Client: The target is an ArnR1-like winged helix-turn-helix domain from Nitrosopumilus: MYERSKHPRKGKYLNYEKIILEFLIKQEDDVTAVTIRIHTKISKSSFYEVLGRLRYYGYVDWIGEPQDWTSFVGITQKGKNYLKKFLLG

The starting design is an antibody Fv: VH: EVQLLESGGGLVQPGGSLRLSCAASGLTISTYPMTWVRQAPGKGLEWVSGIDVEEGKTYYADSVKGRFTISRDNSKNTLYLQMNSLRAEDTAVYYCAKLADPSLHIEYWGQGTLVTVSS VL: DIQMTQSPSSLSASVGDRVTITCRSSQGIRKYLAWYQQKPEKAPQSLIYAASRLQSGVPSRFSGSGSGTDFTLTISNLQPEDFATYYCQQVLSSSFTFGGGTKVEIK

Predicted complex (target, then binder):
Amino acid sequence: MYERSKHPRKGKYLNYEKIILEFLIKQEDDVTAVTIRIHTKISKSSFYEVLGRLRYYGYVDWIGEPQDWTSFVGITQKGKNYLKKFLLG
Amino acid sequence: EVQLLESGGGLVQPGGSLRLSCAASGLTISTYPMTWVRQAPGKGLEWVSGIDVEEGKTYYADSVKGRFTISRDNSKNTLYLQMNSLRAEDTAVYYCAKLADPSLHIEYWGQGTLVTVSS
Amino acid sequence: DIQMTQSPSSLSASVGDRVTITCRSSQGIRKYLAWYQQKPEKAPQSLIYAASRLQSGVPSRFSGSGSGTDFTLTISNLQPEDFATYYCQQVLSSSFTFGGGTKVEIK
């Protein structure tokens, strides 16, 4: 299980969370992690770190092999609420 | 329109080598996961190998690991399967395939190229 | 690897029939299952993805259902062009395992 990071939240990580969740909320169905990364243009290392945080907090449901092309991601209701209250304001 | 065109199949002796090519048009192969699937005569479908987007992380079925190498040349928009140490059980039609971008099912299949391994 | 067990291996049916093909996975794969149709001497074609979604251009007489470990493909009002072999595939694991196939033959 991915544990919550103790690092201070950085501005670019908040921006990456917003970008990923905004992309996901527009999708009609789950999408692969690779699809999200390609369309959001976030670097591989930052992308998977941020996606792991979103999964840990329950904002996304991430199924399959993490790090690989065969993993599916969907936004949760908690993730939708978070996007409204904390990122879009 | 997406097209996938395989070539390079043929008759080869056991222990021999072949390189299969899959020329793509209507898509940029570096932006999608690509895979090879084979079908032995009269048999079902068997996944062989896959290659991830951009960085090219590669995956292999246990039956071909260490003998086959998937690769791509982005400047030619072409996927390859290098097949070494071929065995009779590798005899099959080999399909190049593009995975769909969000469901991961095979959205487009090539027409296949026949590899026959026979002494 | 996730094993995919498809049944029956073959069936005979008449035009107009309703046929059902099953696919079982050895582990839960949620909805991450696809169905393909293959006619003799042709490449397979995509039929259904995400267990129940029709690929563009596929007639509505085809339907898929199931989640977890048990899945079905149903063809209502079977047509002459539907006599083919059908394969399921799990797409959750990177091994992308196929079922053994079901040949649908004319009675």
């Amino acid at each position: 299980m991915y544990e919550r990071s103790k690092h201070p939240r950085k501005g670019k990580y908040l921006n990456y969370e917003k970008i990923i969740l905004e992309f996901l909320i527009k999708q009609e169905d789950d999408v692969t992690a690779v699809t999200i990364r390609i369309h959001t243009k976030i670097s591989k290392s930052s992308f998977y770190e941020v996606l792991g945080r979103l999964r840990y907090y329950g904002y996304v449901d991430w199924i399959g092999e993490p790090q690989d092309w065969t993993s599916f991601v969907g936004i949760t209701q908690k993730g939708k609420n978070y996007l409204k209250k904390f990122l879009l304001g | 329109e997406v097209q996938l065109l395989e070539s390079g199949g043929g008759l080869v002796q056991p222990g021999g080598s072949l390189r299969l090519s899959c020329a793509a048009s209507g898509l940029t192969i570096s932006t999608y996961p690509m895979t090879w699937v084979r079908q032995a005569p009269g048999k079902g479908l068997e996944w062989v190998s896959g290659i991830d987007v951009e960085e090219g992380k590669t995956y292999y079925a246990d039956s071909v690991k260490g003998r086959f190498t998937i690769s791509r040349d982005n400047s030619k928009n072409t996927l390859y399967l290098q097949m070494n140490s071929l065995r009779a059980e590798d005899t099959a039609v080999y399909y190049c395939a593009k995975l769909a971008d969000p469901s991961l099912h095979i959205e487009y299949w090539g027409q296949g190229t026949l590899v026959t391994v026979s002494s | 690897d996730i094993q995919m067990t498809q049944s029956p291996s073959s069936l005979s049916a008449s035009v107009g029939d309703r046929v059902t093909i099953t696919c079982r996975s050895s582990q839960g794969i949620r909805k991450y299952l696809a169905w393909y149709q293959q006619k003799p001497e042709k490449a397979p074609q995509s039929l259904i993805y995400a267990a129940s979604r029709l690929q563009s251009g596929v007639p509505s007489r085809f339907s898929g259902s199931g989640s977890g470990t048990d899945f079905t493909l149903t063809i209502s009002n079977l047509q002459p062009e539907d006599f083919a072999t059908y394969y399921c595939q799990q797409v959750l694991s990177s091994s992308f395992t196929f079922g053994g196939g079901t040949k649908v033959e004319i009675k």

Where is the site?

Consultant: It spans the target's Q27 to T32, helix residues V34, T35, R37 and K44, and strand and loop residues D61, I63, G64, W69, T70 and F72. Structures and binding verdicts alike are computed, not measured. The starting Fv, whose placement is uncertain, is our first reference, the running best against which each variant is compared. Numbering is sequential along each chain.

Client: What does light S94R do, in CDR-L3?

Consultant: Predicted binding is essentially unchanged. Neither serine nor arginine gives a reliable pose, so there are no contacts to interpret, and serine stays.

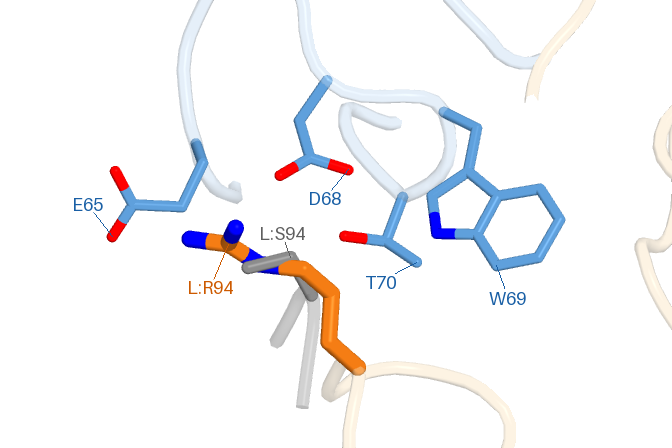
Light S94R with target E65, D68, W69 and T70, showing the old side chain in gray, the new in orange and the target's residues in blue. These views use one predicted model apiece and draw its polar contacts as dashes; the discussion ignores those that don't recur across predictions.

Client: And light R53N, in CDR-L2?

Consultant: It ranks about level with the reference. The Fv's position remains unsettled with or without this positive charge, and arginine is retained.

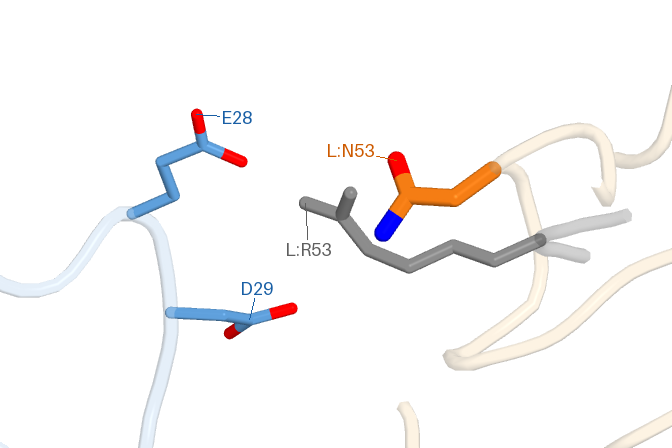
Light R53N with target E28 and D29.

Client: What about heavy L104D, in CDR-H3?

Consultant: Predicted binding is reduced, so leucine stays. A hydrophobic side chain becomes a charged one, but without a trustworthy pose, contacts cannot explain the drop.

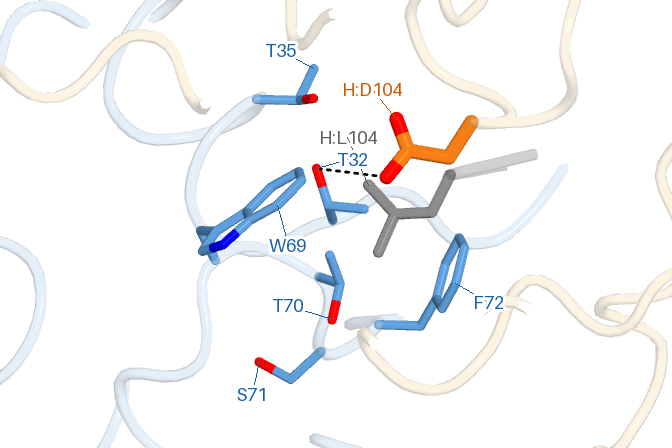
Heavy L104D with target T32, T35, W69, T70 and F72.

Client: Heavy P102K, in the same loop?

Consultant: Predicted binding is greatly improved, and this becomes the reference. The Fv now adopts a confident pose. The lysine hydrogen-bonds to target Q27 and lies against V31 and T35, while its backbone bonds to that of T32. Proline lacks both a backbone NH and a long polar side chain, so either feature may underlie the gain.

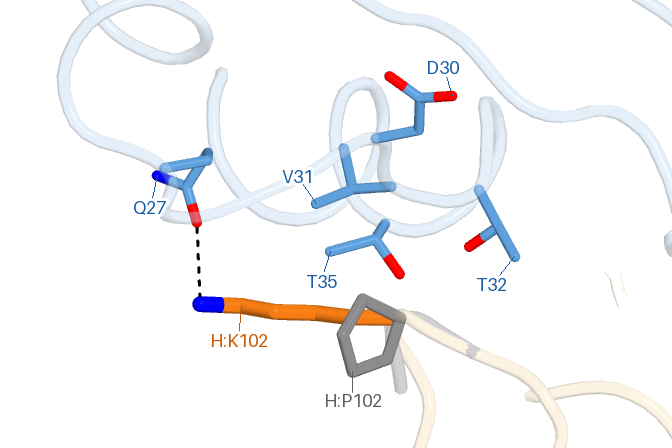
Heavy P102K with target Q27, V31, T32 and T35.

Client: How do heavy S103W and light Y32M, in CDR-L1, fare together?

Consultant: The variant ranks far lower and is dropped. Serine only grazes target F72, whereas tryptophan hydrogen-bonds to the backbone of D30. Methionine keeps tyrosine's contact with F72 but not its hydrogen bond to D30. Light K31 also loses its salt bridges to target D29 and D30. Disturbing that acidic loop's partners may be the cost, though neither substitution can be blamed alone.

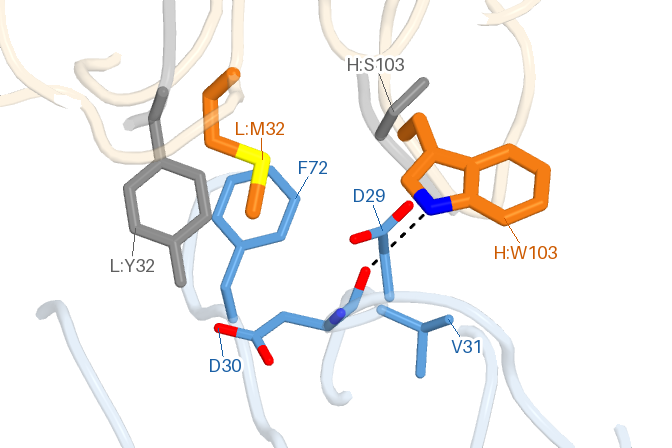
Light Y32M and heavy S103W with target D29, D30, V31 and F72.

Client: What happens with heavy Y59S, in CDR-H2?

Consultant: It ranks higher and is the new reference. Tyrosine rests against target W69, while serine scarcely reaches it, and light L92 loses a backbone hydrogen bond to target T70. Those losses do not explain the gain; perhaps a smaller residue eases crowding.

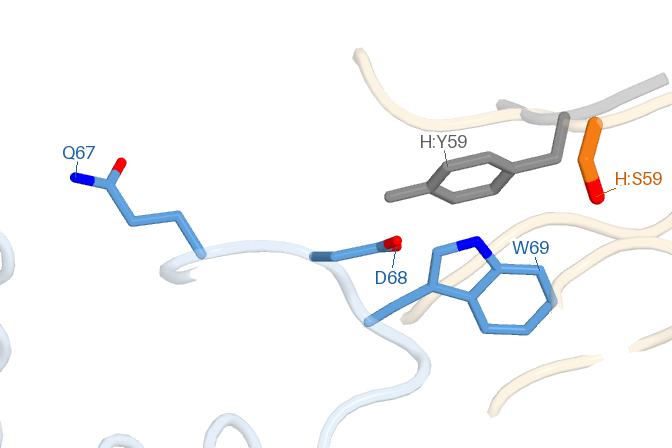
Heavy Y59S with target Q67, D68 and W69.

Client: And heavy L99Y, in CDR-H3?

Consultant: Predicted binding is sharply reduced, so leucine remains. Both residues contact target W69, but with tyrosine, heavy K57 loses its hydrogen bond to the target's Q67 backbone, heavy D101 its backbone bond to T32, and light L92 its contact with F72. The larger ring may push the interface out of register.

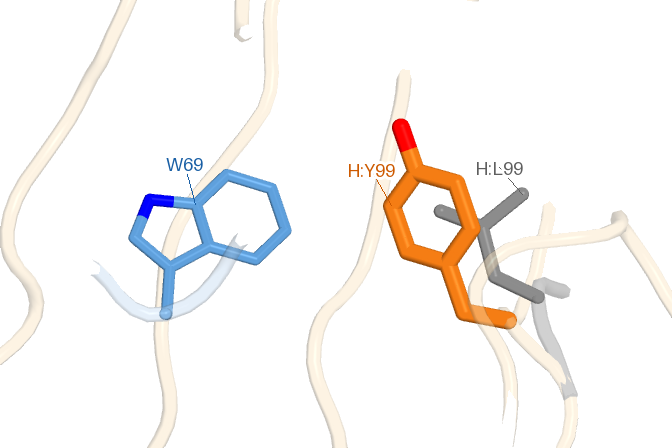
Heavy L99Y with target W69.

Client: What of light K31I, in CDR-L1, with light S94H?

Consultant: This pair ranks much lower and is discarded. Lysine forms salt bridges with target D29 and D30, whereas isoleucine merely brushes D29. Histidine skims target D68 and T70, adding little to serine's faint touch on T70. The lost charge pairing is the likelier cause, although it is not isolated.

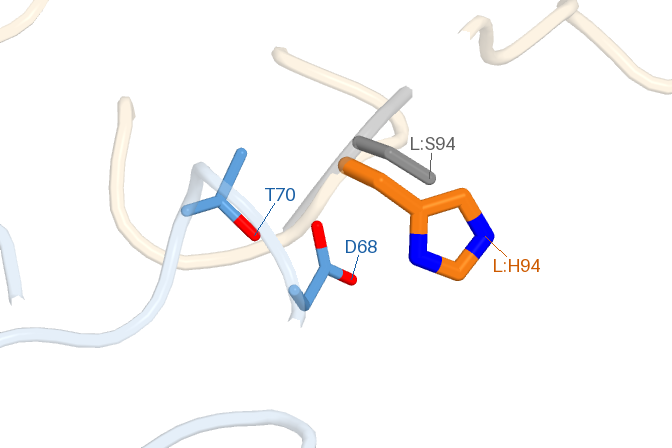
Light S94H with target D68 and T70.

Client: How about heavy D101Q, in CDR-H3, with light Y32L?

Consultant: Predicted binding is improved, and both enter the reference. Glutamine keeps aspartate's backbone hydrogen bonds to target T32 and T35, adds a side-chain bond to T32, and settles against V34 and T35. A longer, neutral residue plausibly suits the start of this helix. Leucine holds on to target F72 but gives up tyrosine's bond to D30.

Elsewhere, heavy K102 gains a backbone bond to target T35, light R30 pairs with D30, and heavy K57 trades its Q67 bond for contact with W69. Heavy V53 leaves target I38, and light K31 leaves D29. The credit belongs to the substitutions jointly.

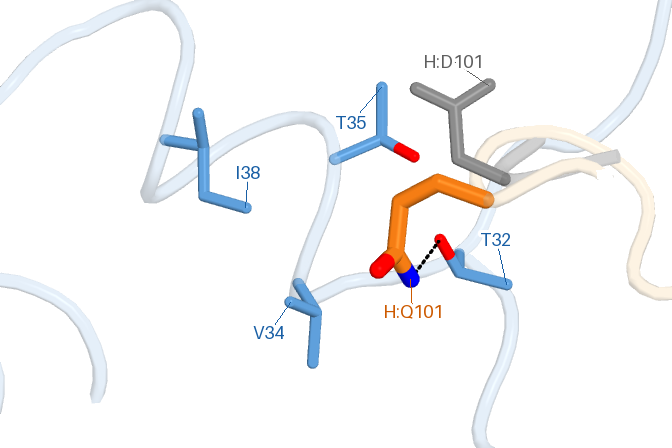
Heavy D101Q with target T32, V34, T35 and I38.

Client: What does light L32F do?

Consultant: It ranks lower, so leucine stays. Phenylalanine reaches target D30 and I63 as well as F72, and light F96 picks up W69. However, heavy K102 loses its backbone bond to target T35, and light A50 its contact with D29. The ring seems to gain contact at its neighbors' expense.

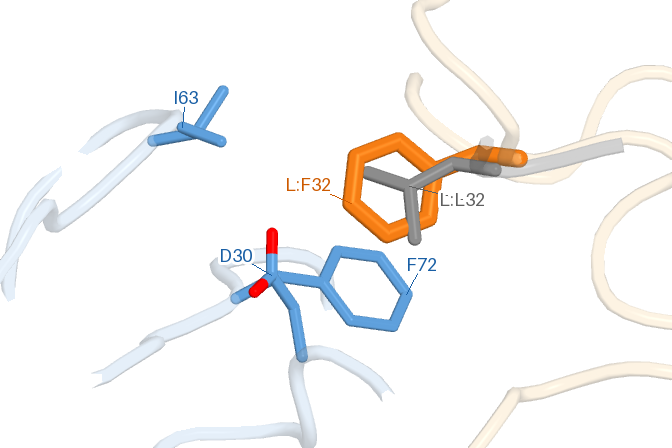
Light L32F with target D30, I63 and F72.

Client: And heavy D52R, in CDR-H2?

Consultant: Predicted binding is greatly reduced, and aspartate is kept. Either residue lies against target W69. With arginine, the salt bridge to target K44 passes from heavy E54 to E55, and light L92 regains its backbone bond to T70, but heavy Q101 loses its side-chain bond to T32 and its packing against T35. A long, positive side chain may unsettle both heavy loops.

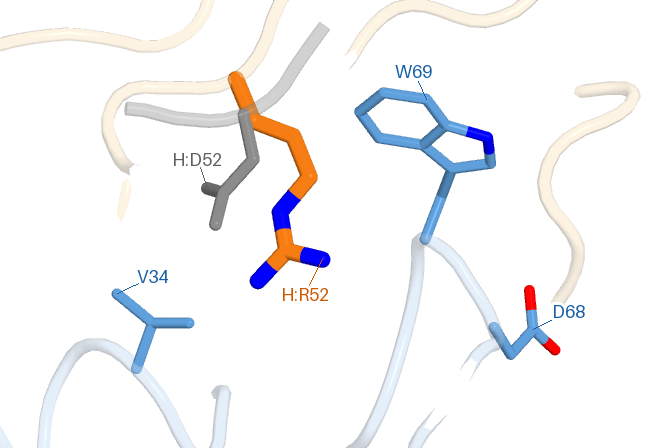
Heavy D52R with target V34, D68 and W69.

Client: What about heavy I51V, also in CDR-H2, with heavy L104F?

Consultant: The reference stands, as this variant ranks lower. Position 51 hardly meets target W69 either way. Phenylalanine keeps leucine's contacts with target T32, T70 and F72 and adds W69, which heavy S59 and light F96 now also engage. Yet heavy E54 swaps its salt bridge to target K44 for a hydrogen bond to Y48, and heavy Q101 slips off T35. Bulk at 104 is a plausible but unproven cause.

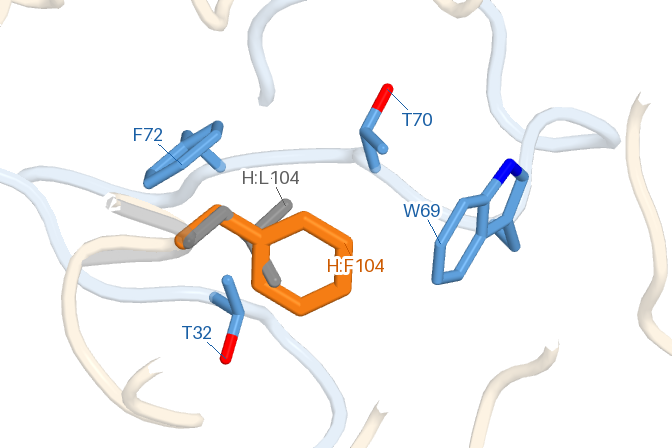
Heavy L104F with target T32, W69, T70 and F72.

Client: Heavy Q101P combined with light L32F?

Consultant: Predicted binding is reduced, and neither is adopted. Proline preserves the backbone bonds to target T32 and T35 but lacks glutamine's side-chain contacts. Phenylalanine again spreads onto target D30 and I63. Light R53 gains a bond to the target's E28 backbone, while heavy E54 loses K44, heavy K57 loses W69, and heavy K102 loses its backbone bond to T35. Since L32F ranks lower by itself, proline's share is unclear.

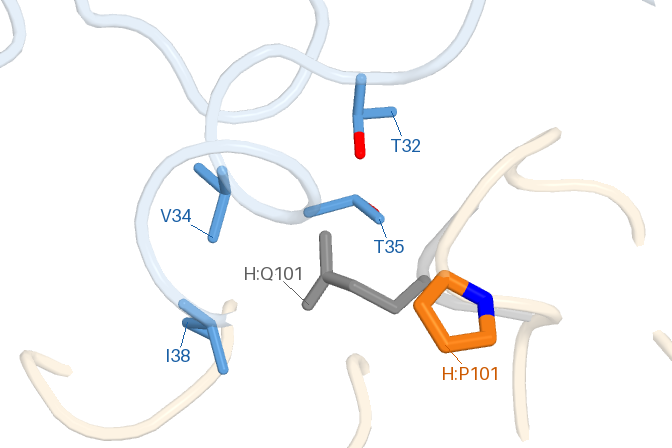
Heavy Q101P with target T32, V34, T35 and I38.

Client: And heavy K102F with heavy L104F?

Consultant: They rank far below the reference and are set aside. Of lysine's contacts, F102 retains only the backbone bond to target T32, losing Q27, V31 and T35. F104 again adds target W69, but heavy L99 loses it. The milder drop with I51V and L104F suggests that lysine's side chain matters, without proving it.

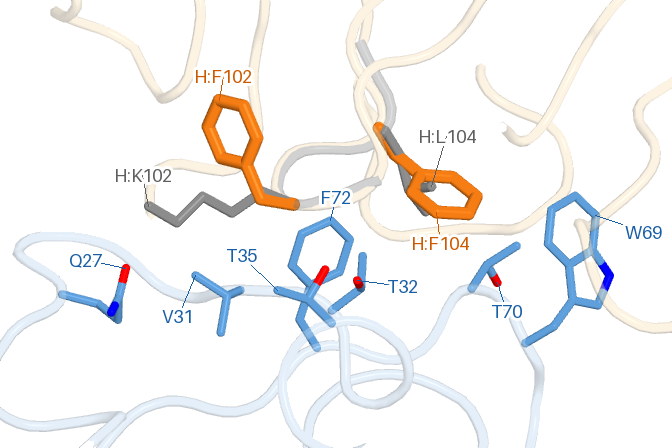
Heavy K102F and L104F with target Q27, V31, T32, T35, W69, T70 and F72.

Client: How does light L32N do with light L92A, in CDR-L3?

Consultant: Predicted binding is reduced, so both leucines remain. Asparagine still meets target F72, but alanine gives up leucine's contact with I63 and only grazes F72. Smaller or more polar residues probably cover this hydrophobic patch less well.

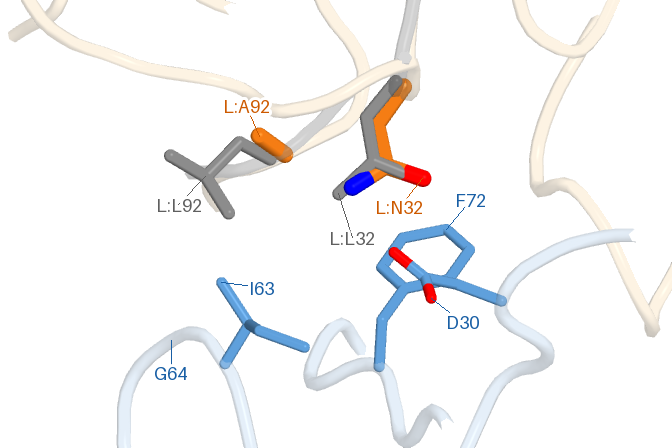
Light L32N and L92A with target D30, I63, G64 and F72.

Client: What about heavy L104Y?

Consultant: It ranks lower, leaving leucine in place. Tyrosine keeps target T32, T70 and F72, and both touches W69 and hydrogen-bonds to its backbone. Heavy E54 gains contacts with target V34, R37 and Y48 but loses its K44 salt bridge. Heavy Q101 loses its side-chain bond to T32, and light A50 leaves D29. As with phenylalanine, a ring here appears to displace useful contacts.

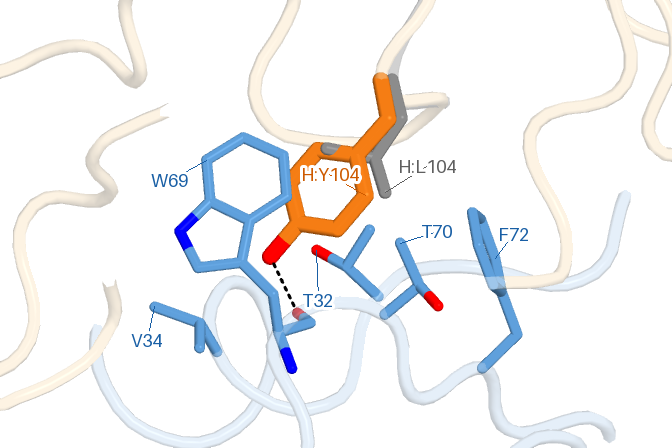
Heavy L104Y with target T32, V34, W69, T70 and F72.

Client: And heavy S59G?

Consultant: Predicted binding is about unchanged, and serine stays. Both residues sit at the fringe of target W69, suggesting that the earlier gain comes from removing tyrosine rather than from serine's hydroxyl.

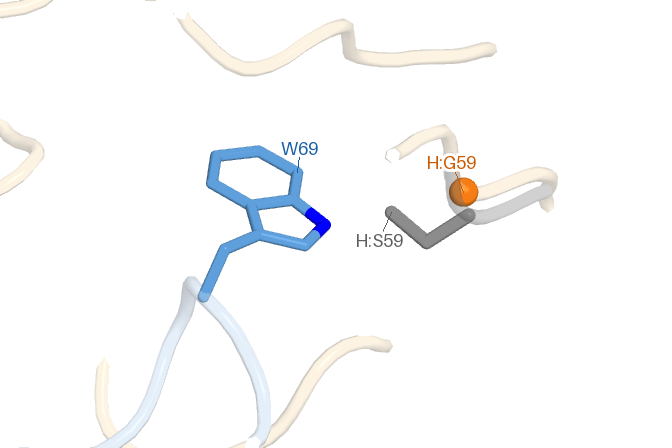
Heavy S59G with target W69.

Client: What does light R30G do, in CDR-L1?

Consultant: It ranks far lower, so arginine is kept. Arginine forms salt bridges with target D30 and D61 and leans on I63, while glycine makes no lasting contact. The heavy chain shifts too: K57 trades target W69 for the Q67 backbone, Q101 loses V34, and K102 its backbone bond to T35. The arginine probably anchors this edge of the interface.

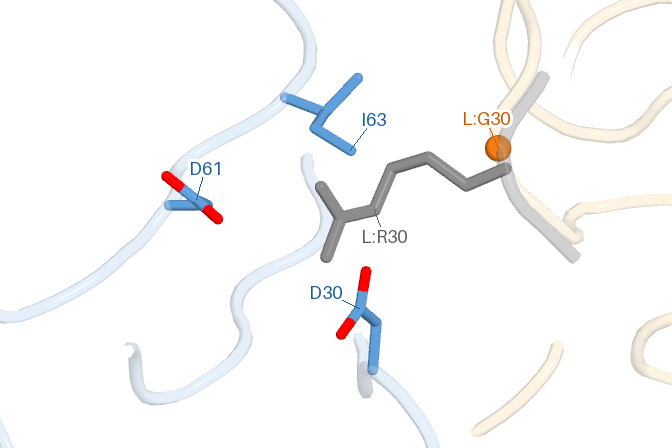
Light R30G with target D30, D61 and I63.

Client: Which design is best overall?

Consultant: The one carrying heavy Y59S, D101Q and P102K with light Y32L. It ranks far higher than the start and has a confidently modeled interface. Its sequence is: VH: EVQLLESGGGLVQPGGSLRLSCAASGLTISTYPMTWVRQAPGKGLEWVSGIDVEEGKTSYADSVKGRFTISRDNSKNTLYLQMNSLRAEDTAVYYCAKLAQKSLHIEYWGQGTLVTVSS VL: DIQMTQSPSSLSASVGDRVTITCRSSQGIRKLLAWYQQKPEKAPQSLIYAASRLQSGVPSRFSGSGSGTDFTLTISNLQPEDFATYYCQQVLSSSFTFGGGTKVEIK

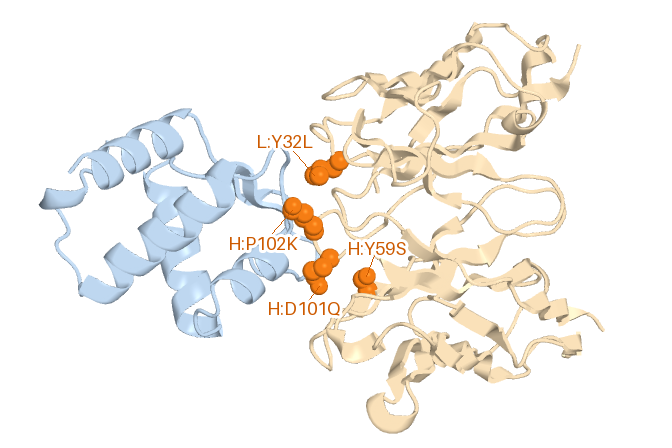
The final complex, with the target in pale blue, the binder in pale orange and side chains that differ from the start as orange spheres.

Client: So what does this target want from a binder?

Consultant: The predictions favor a CDR-H3 that hydrogen-bonds through its backbone to target T32 and T35, with lysine at heavy 102 reaching Q27 and, less certainly, glutamine at heavy 101. They favor positive residues facing the acidic surface, especially light R30 at target D30 and D61, with light R53 at E28 and D29. Heavy E54 supplies the opposite charge for target R37 and K44.

Around target W69, T70, F72 and I63, they prefer leucine-sized hydrophobic side chains at heavy 99 and 104 and light 32 and 92, with a small residue at heavy 59. Avoid aromatic rings at heavy 99, heavy 104 and light 32, proline at heavy 102, arginine at heavy 52, and stripping positive charge from CDR-L1. Extra contacts tend not to help when they displace existing hydrogen bonds and salt bridges.